The target is a DUF2237 domain-containing protein from Halobacteriales.

Target sequence: MTDEPDRNVYGTELRPCSAEPETGFLRDGHCRHLRRDPGRHEVCAVLTEEFLQFSKSQGNDLMTPQPELDFPGLEPGDRWCLCLPRWIEAREAGHAPRIVLEATHERVLDEIDPDTLREYEFDPRDESD

Starting nanobody (VHH), numbered sequentially along the chain: QLQLVESGGGLVQPGGSLRLSCEASGFTFSEYDMGWYRQAPGKQRELVAFIFIDRHPVYADSVKGRFTISRDNAKNTVYLQMNSLRPEDTAIYYCATFYTEPPLLDITKIYWGKGTPVTVSS

Predicted starting complex, target first:
Amino acid sequence: MTDEPDRNVYGTELRPCSAEPETGFLRDGHCRHLRRDPGRHEVCAVLTEEFLQFSKSQGNDLMTPQPELDFPGLEPGDRWCLCLPRWIEAREAGHAPRIVLEATHERVLDEIDPDTLREYEFDPRDESD
Amino acid sequence: QLQLVESGGGLVQPGGSLRLSCEASGFTFSEYDMGWYRQAPGKQRELVAFIFIDRHPVYADSVKGRFTISRDNAKNTVYLQMNSLRPEDTAIYYCATFYTEPPLLDITKIYWGKGTPVTVSS
Repeated sequence: MTDEPDRNVYGTELRPCSAEPETGFLRDGHCRHLRRDPGRHEVCAVLTEEFLQFSKSQGNDLMTPQPELDFPGLEPGDRWCLCLPRWIEAREAGHAPRIVLEATHERVLDEIDPDTLREYEFDPRDESD
Repeated sequence: QLQLVESGGGLVQPGGSLRLSCEASGFTFSEYDMGWYRQAPGKQRELVAFIFIDRHPVYADSVKGRFTISRDNAKNTVYLQMNSLRPEDTAIYYCATFYTEPPLLDITKIYWGKGTPVTVSS
């Protein structure tokens, strides 16, 4: 984290993504941009069964609990600071989950066009899944 | 095996200073990022300061300018210098390190110390 506040893709204050599950590179619930974060945990995604199965098929199994890593496994409906390359991978294959834009870091715009992000916007009023 | 042992906590008056230490063992300290977190009664644990292996620090806004994180790889120790302490800094302070196994970068285990209590009160 620099001296600048973390901002979302709208240019406003970055909102929390999830405290349960506790997410983010620092596990502080925020999808921050950090100087050294190889995964770029910057996309607040609302996970789906489709995405979880796809990502597992690509070597990113987020569903299986891993007790040795204190990882409980993620479920459809969970919000997660997903690694940017994993979101892009899923989008290119047609399996990307929706994104909470207020909780997604503005630096994702370095790689993803704003109109593309808008196509995946999660509307909290649609949280009936 | 992996151990993180904090020390240096205690009771201090507002405006005072404390220096916390965390001695690490059971892993190659110089290859892991380190952090300080704190938890006040009834609140969620929160980030205080984080230091990368290249020694670049990250601070929570609430402590920026007052706290300094540093590391000494020869001593396997991370430090938190806390100046201008306030009552709201009262918490148990935890040392932490992070383990991530590629290619599963979304999955990170945080190893916690047992904590060292800090009370800022008159």

All structures and binding changes described here are computed predictions, unconfirmed by measurement.

## Step 1: F52D

In this model, F52D appears to make the nanobody a better binder. In CDR2, F52 rests against target R35 and R36, whereas D52 keeps the R36 contact and forms a salt bridge with R35. An acidic side chain plausibly suits these two positive charges better than an aromatic ring does.

The binder also shifts, gaining contacts that include a salt bridge from its R45 to target D70 and losing some CDR3 packing, so the benefit may not be wholly local. F52D is carried forward.

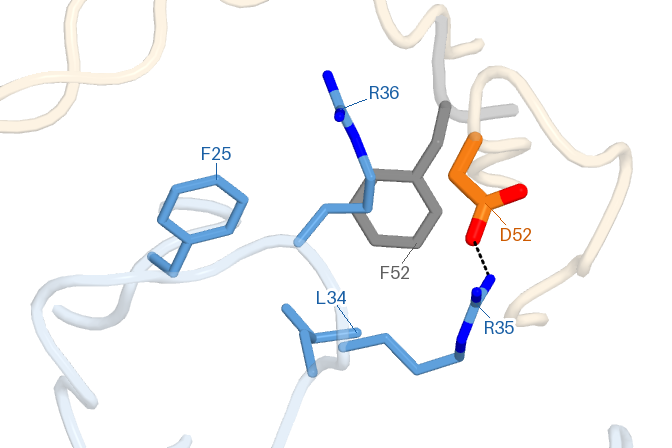
F52D beside target F25, L34, R35 and R36, with the old side chain gray, the new one orange and target residues blue. Dashes in these pictures mark polar contacts in a single prediction; some don't hold up in repeat predictions, and the text doesn't count them.

## Step 2: D52Y

Compared with the best design so far, D52Y is predicted to bind worse. Tyrosine lies against target R35 and R36 and hydrogen-bonds to the R35 backbone, but the salt bridge disappears. The new contacts apparently fail to make up for the lost charge, and D52 stays.

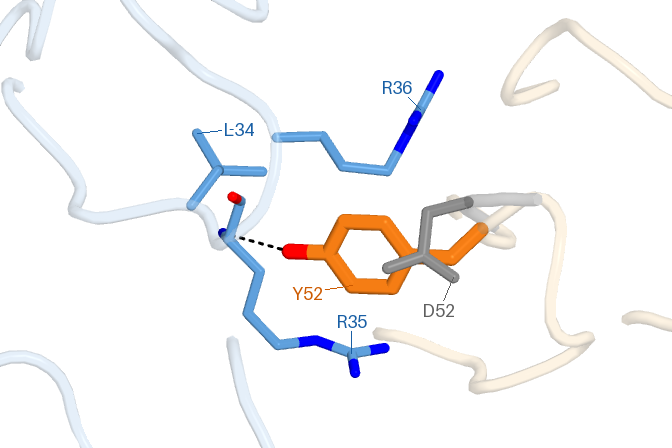
D52Y beside target L34, R35 and R36.

## Step 3: D106V

With D106V, interaction with the target is expected to be disfavoured. In CDR3, D106 sits against target L62 and L82, and its side chain hydrogen-bonds to N60 and the backbone of C83. Valine can make neither bond and contacts only target H41, while binder I107 loses touch with target L62. The site seems to need a polar group, and D106 is retained.

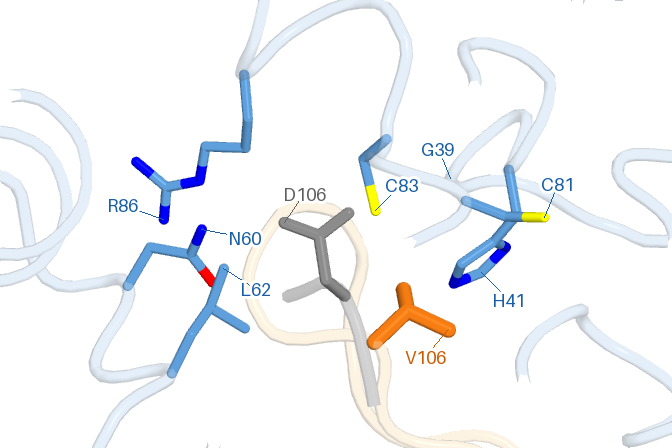
D106V with nearby target residues, including H41, N60, L62 and C83.

## Step 4: D106S

For D106S, the prediction is roughly unchanged binding. Serine preserves the packing against target L62 and L82 and the hydrogen bond to the C83 backbone, although the side-chain bond to N60 is lost. This suggests that a small polar side chain can serve here without a negative charge. With no clear gain, D106 stays.

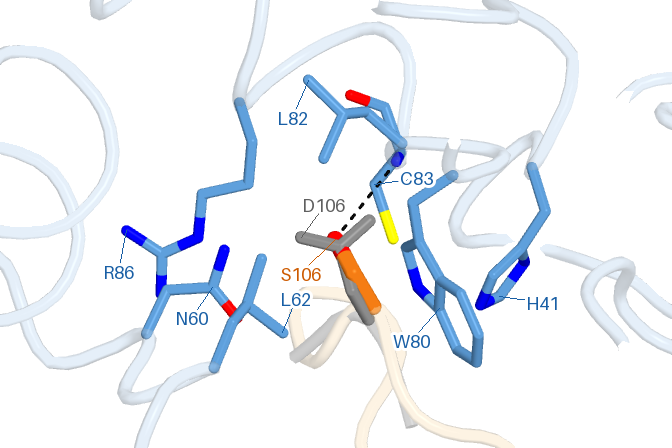
D106S with target residues including N60, L62, W80, L82 and C83.

## Step 5: I110L

I110L appears to leave modelled binding no better or worse. I110, in CDR3, lies against target R27, which leucine only grazes, and binder D106 loses a backbone hydrogen bond to target H41. An equally large hydrophobic side chain seems tolerable despite these losses, but it is not adopted.

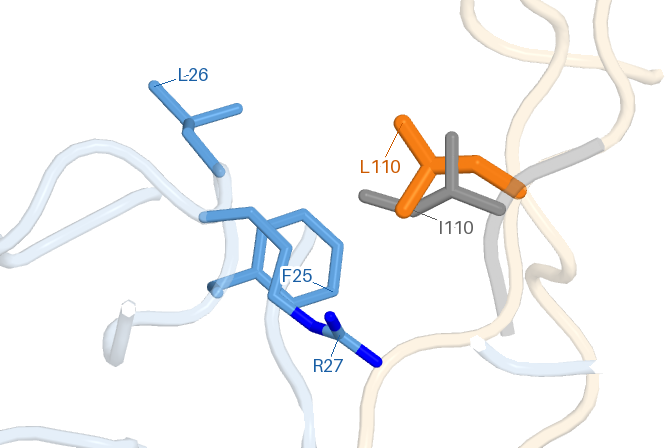
I110L beside target F25, L26 and R27.

## Step 6: D106L

Set against the best design so far, D106L is computed to bind far worse. Leucine keeps only a backbone hydrogen bond to target H41, giving up the aspartate's contacts with N60, L62, L82 and C83. Binder I107 and T108 each lose a contact too. A larger, nonpolar side chain probably unseats this stretch of CDR3, and the mutation is dropped.

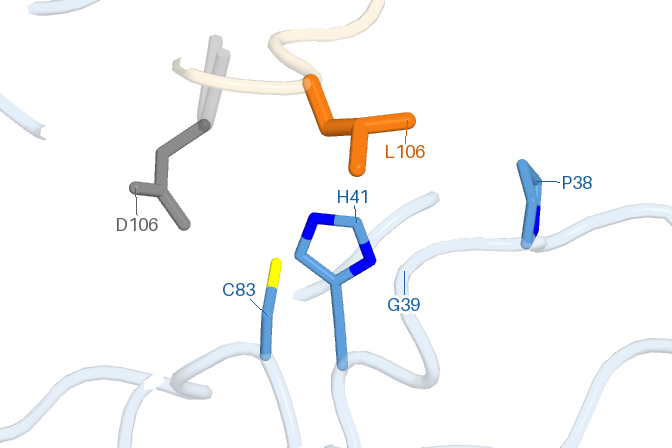
D106L with target P38, G39, H41 and C83, the old binder superimposed on the new pose.

## Step 7: D52E

Under D52E, the predicted interaction is essentially unaffected. The longer glutamate only brushes target L34 and R35, without the aspartate's salt bridge. Elsewhere, binder D33 loses its salt bridge to target R36, while binder E31 and H56 gain hydrogen bonds to target R36 and D3, respectively. These changes may cancel, or negative charge near the arginines may matter more than any particular pairing. D52 remains.

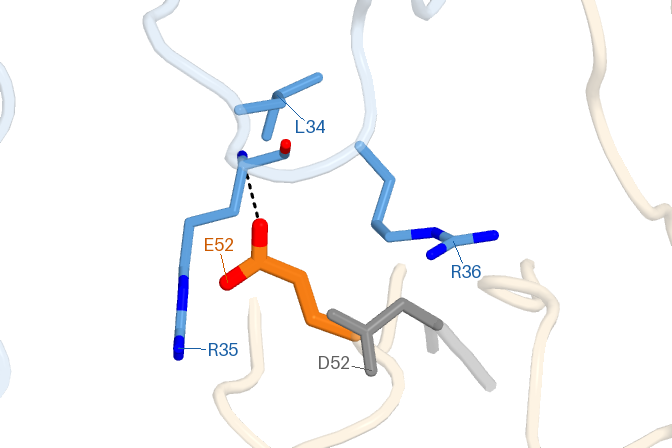
D52E beside target L34, R35 and R36.

## Step 8: D52L

The prediction for D52L is much weaker binding than in the best design so far. Leucine cannot replace the salt bridge to target R35, and the model finds no reliable placement for this variant, so its contacts cannot be read. The result fits a preference for an acidic residue here, and D52 is kept.

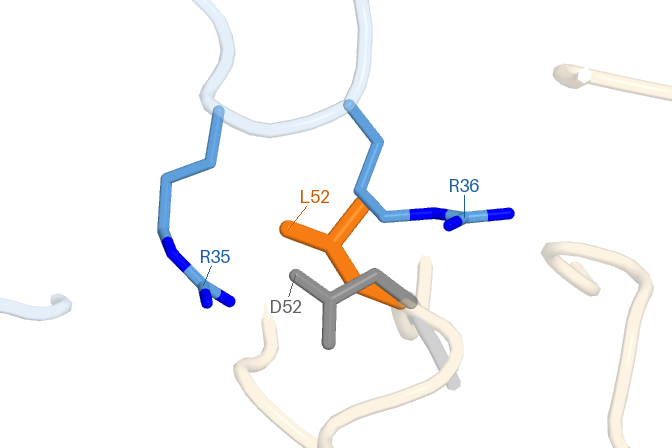
D52L with target R35 and R36, the variant superimposed on the earlier design's pose.

## Step 9: D106R

In the model, D106R leaves the nanobody worse at binding. Arginine touches target N60 and keeps the backbone hydrogen bond to H41, but loses the bonds to N60 and C83 and the packing against L62 and L82. Polarity alone seems insufficient: the side chain is probably too long, and its charge may be unwelcome near target R86. D106 stays.

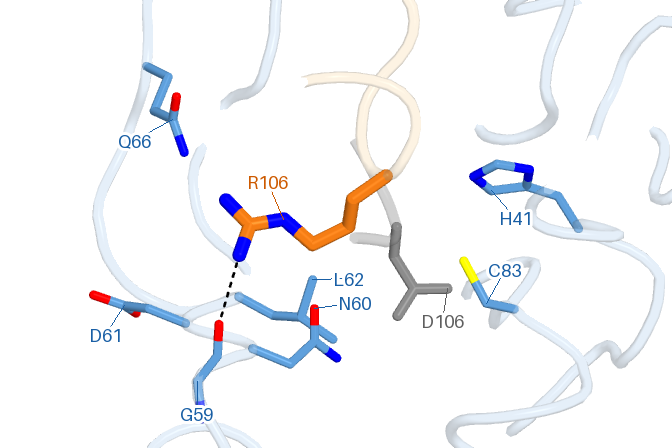
D106R with target residues including H41, N60, L62 and C83.

## Step 10: T108M

When T108M is compared with the best design so far, its computed binding is worse. In CDR3, T108 both touches target F25 and hydrogen-bonds to its backbone. Methionine still touches F25 and makes a backbone hydrogen bond to target R27, but lacks the hydroxyl for the original bond. That loss is a likely cause, and T108 is retained.

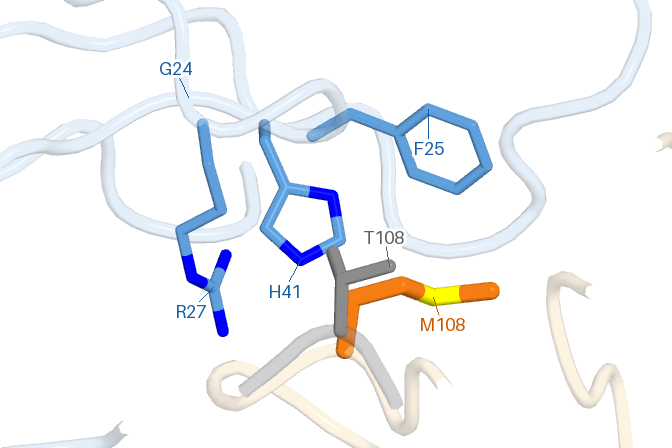
T108M beside target G24, F25, R27 and H41.

## Step 11: E31W

With E31W, binding is expected to be strongly disfavoured. E31, in CDR1, makes only glancing contact with target R36, and the tryptophan variant cannot be placed on the target with confidence. Lost charge or added bulk could contribute, but the contacts do not explain so large an effect. E31 stays.

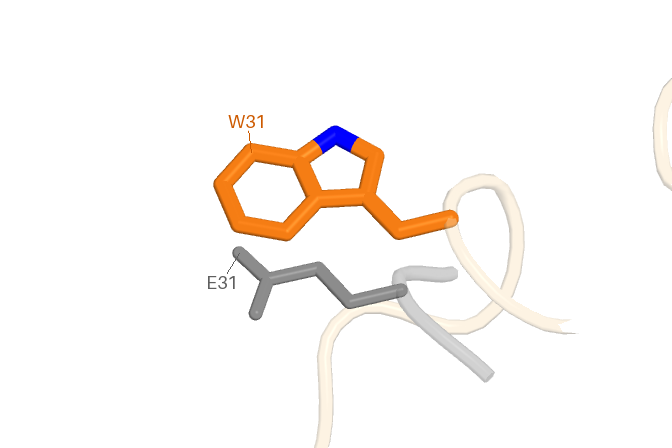
E31W, with no target residue near enough to be drawn.

## Step 12: P57T

For P57T, the prediction is improved binding relative to the best design so far. This CDR2 proline has no consistent contact with the target, and threonine only skims target M1 and D3, which hardly accounts for the gain. Replacing proline frees the backbone and supplies an amide hydrogen, which might help the loop settle. P57T is carried forward alongside F52D.

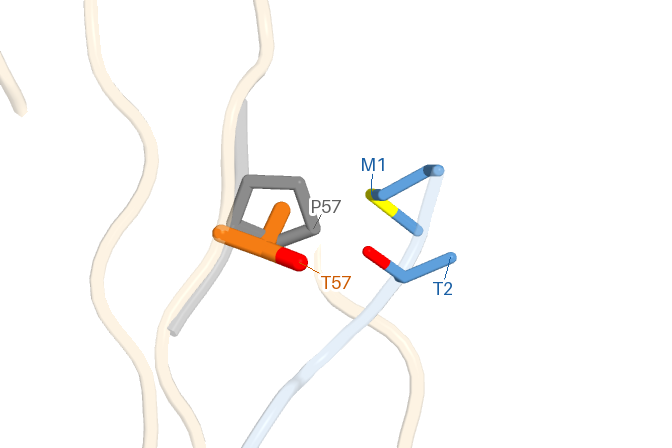
P57T beside target M1 and T2.

## Step 13: D106V

Made in the F52D/P57T design, D106V appears to leave modelled binding far worse. Here the aspartate hydrogen-bonds with target N60, W80 and C83 and nestles among L62, W80, L82 and C83. Valine retains only the L62 contact, and binder I107 again loses its own contact with L62. As in step 3, the missing polar group is a likely cause, and D106 stays.

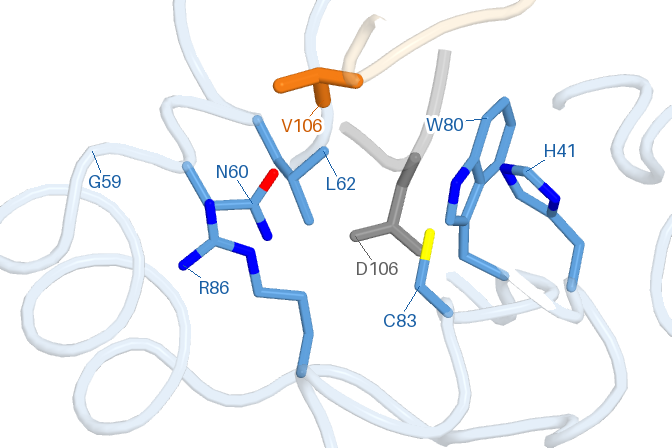
D106V with target residues including N60, L62, W80 and C83.

## Step 14: I110V

Against the best design so far, I110V is predicted to bind worse. The shorter valine gives up the packing against target R27 and only grazes L69. Leucine also loosened the R27 contact, without a clear penalty, so that loss alone is not an explanation. Side-chain size may matter, and I110 is kept.

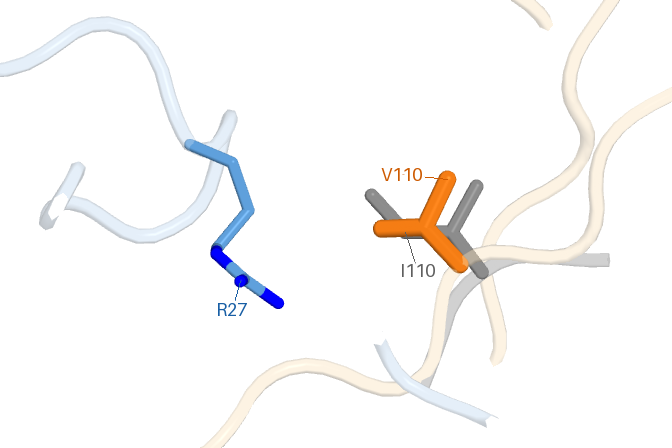
I110V beside target R27.

## Step 15: F98I

With F98I, interaction with the target is expected to be favoured. In CDR3, F98 leans on target L26, whereas isoleucine meets the neighbouring F25. Binder L105 gains packing against target P38 and G39, although binder D106 loses a backbone hydrogen bond to target W80. The smaller, branched side chain may let CDR3 fit this hydrophobic patch more closely. F98I is carried forward.

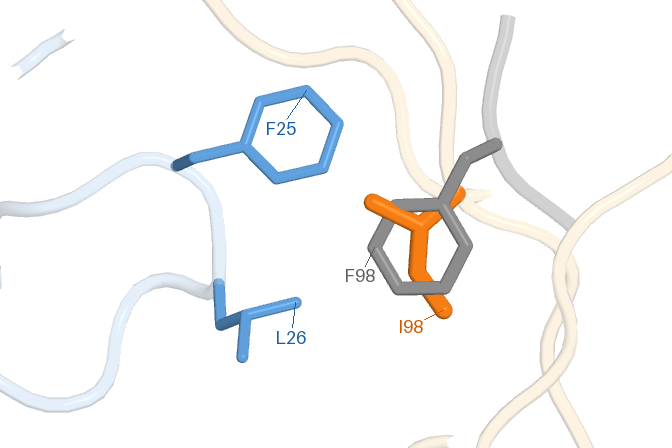
F98I beside target F25 and L26.

## What the predictions favour

The best design overall is F52D/P57T/F98I. It is predicted to bind far better than the starting nanobody, and its interface is modelled with confidence.

Final sequence: QLQLVESGGGLVQPGGSLRLSCEASGFTFSEYDMGWYRQAPGKQRELVAFIDIDRHTVYADSVKGRFTISRDNAKNTVYLQMNSLRPEDTAIYYCATIYTEPPLLDITKIYWGKGTPVTVSS

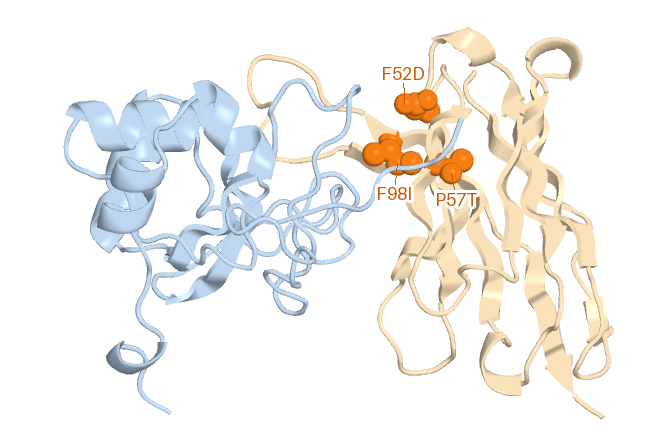
The whole final complex, with the target pale blue, the binder pale orange and side chains that differ from the start as orange spheres.

Near target R35 and R36, the predictions favour an acidic residue at binder position 52, either aspartate or glutamate. In the final model, D52 rests against R36 while binder D33 supplies the salt bridge, so overall charge may count for more than one fixed pairing.

At binder position 106, they favour a small polar side chain, either aspartate or serine. Its partners vary between models, and in the final one D106 hydrogen-bonds to target N60 and forms a salt bridge with R86. On either side, binder L105 covers target P38 and G39, and binder I107 meets target L62, L69 and F71, although neither position is varied here.

Around target F25, L26 and R27, the preferred binder residues are isoleucine at 98, hydrogen-bonding threonine at 108, and isoleucine or leucine at 110. Near the target's N terminus, threonine is preferred to proline at binder position 57, where its backbone bonds to target D3 in the final model.

The predictions argue against aromatic residues or leucine at binder position 52, nonpolar or long side chains at 106, tryptophan at 31, methionine at 108 and valine at 110.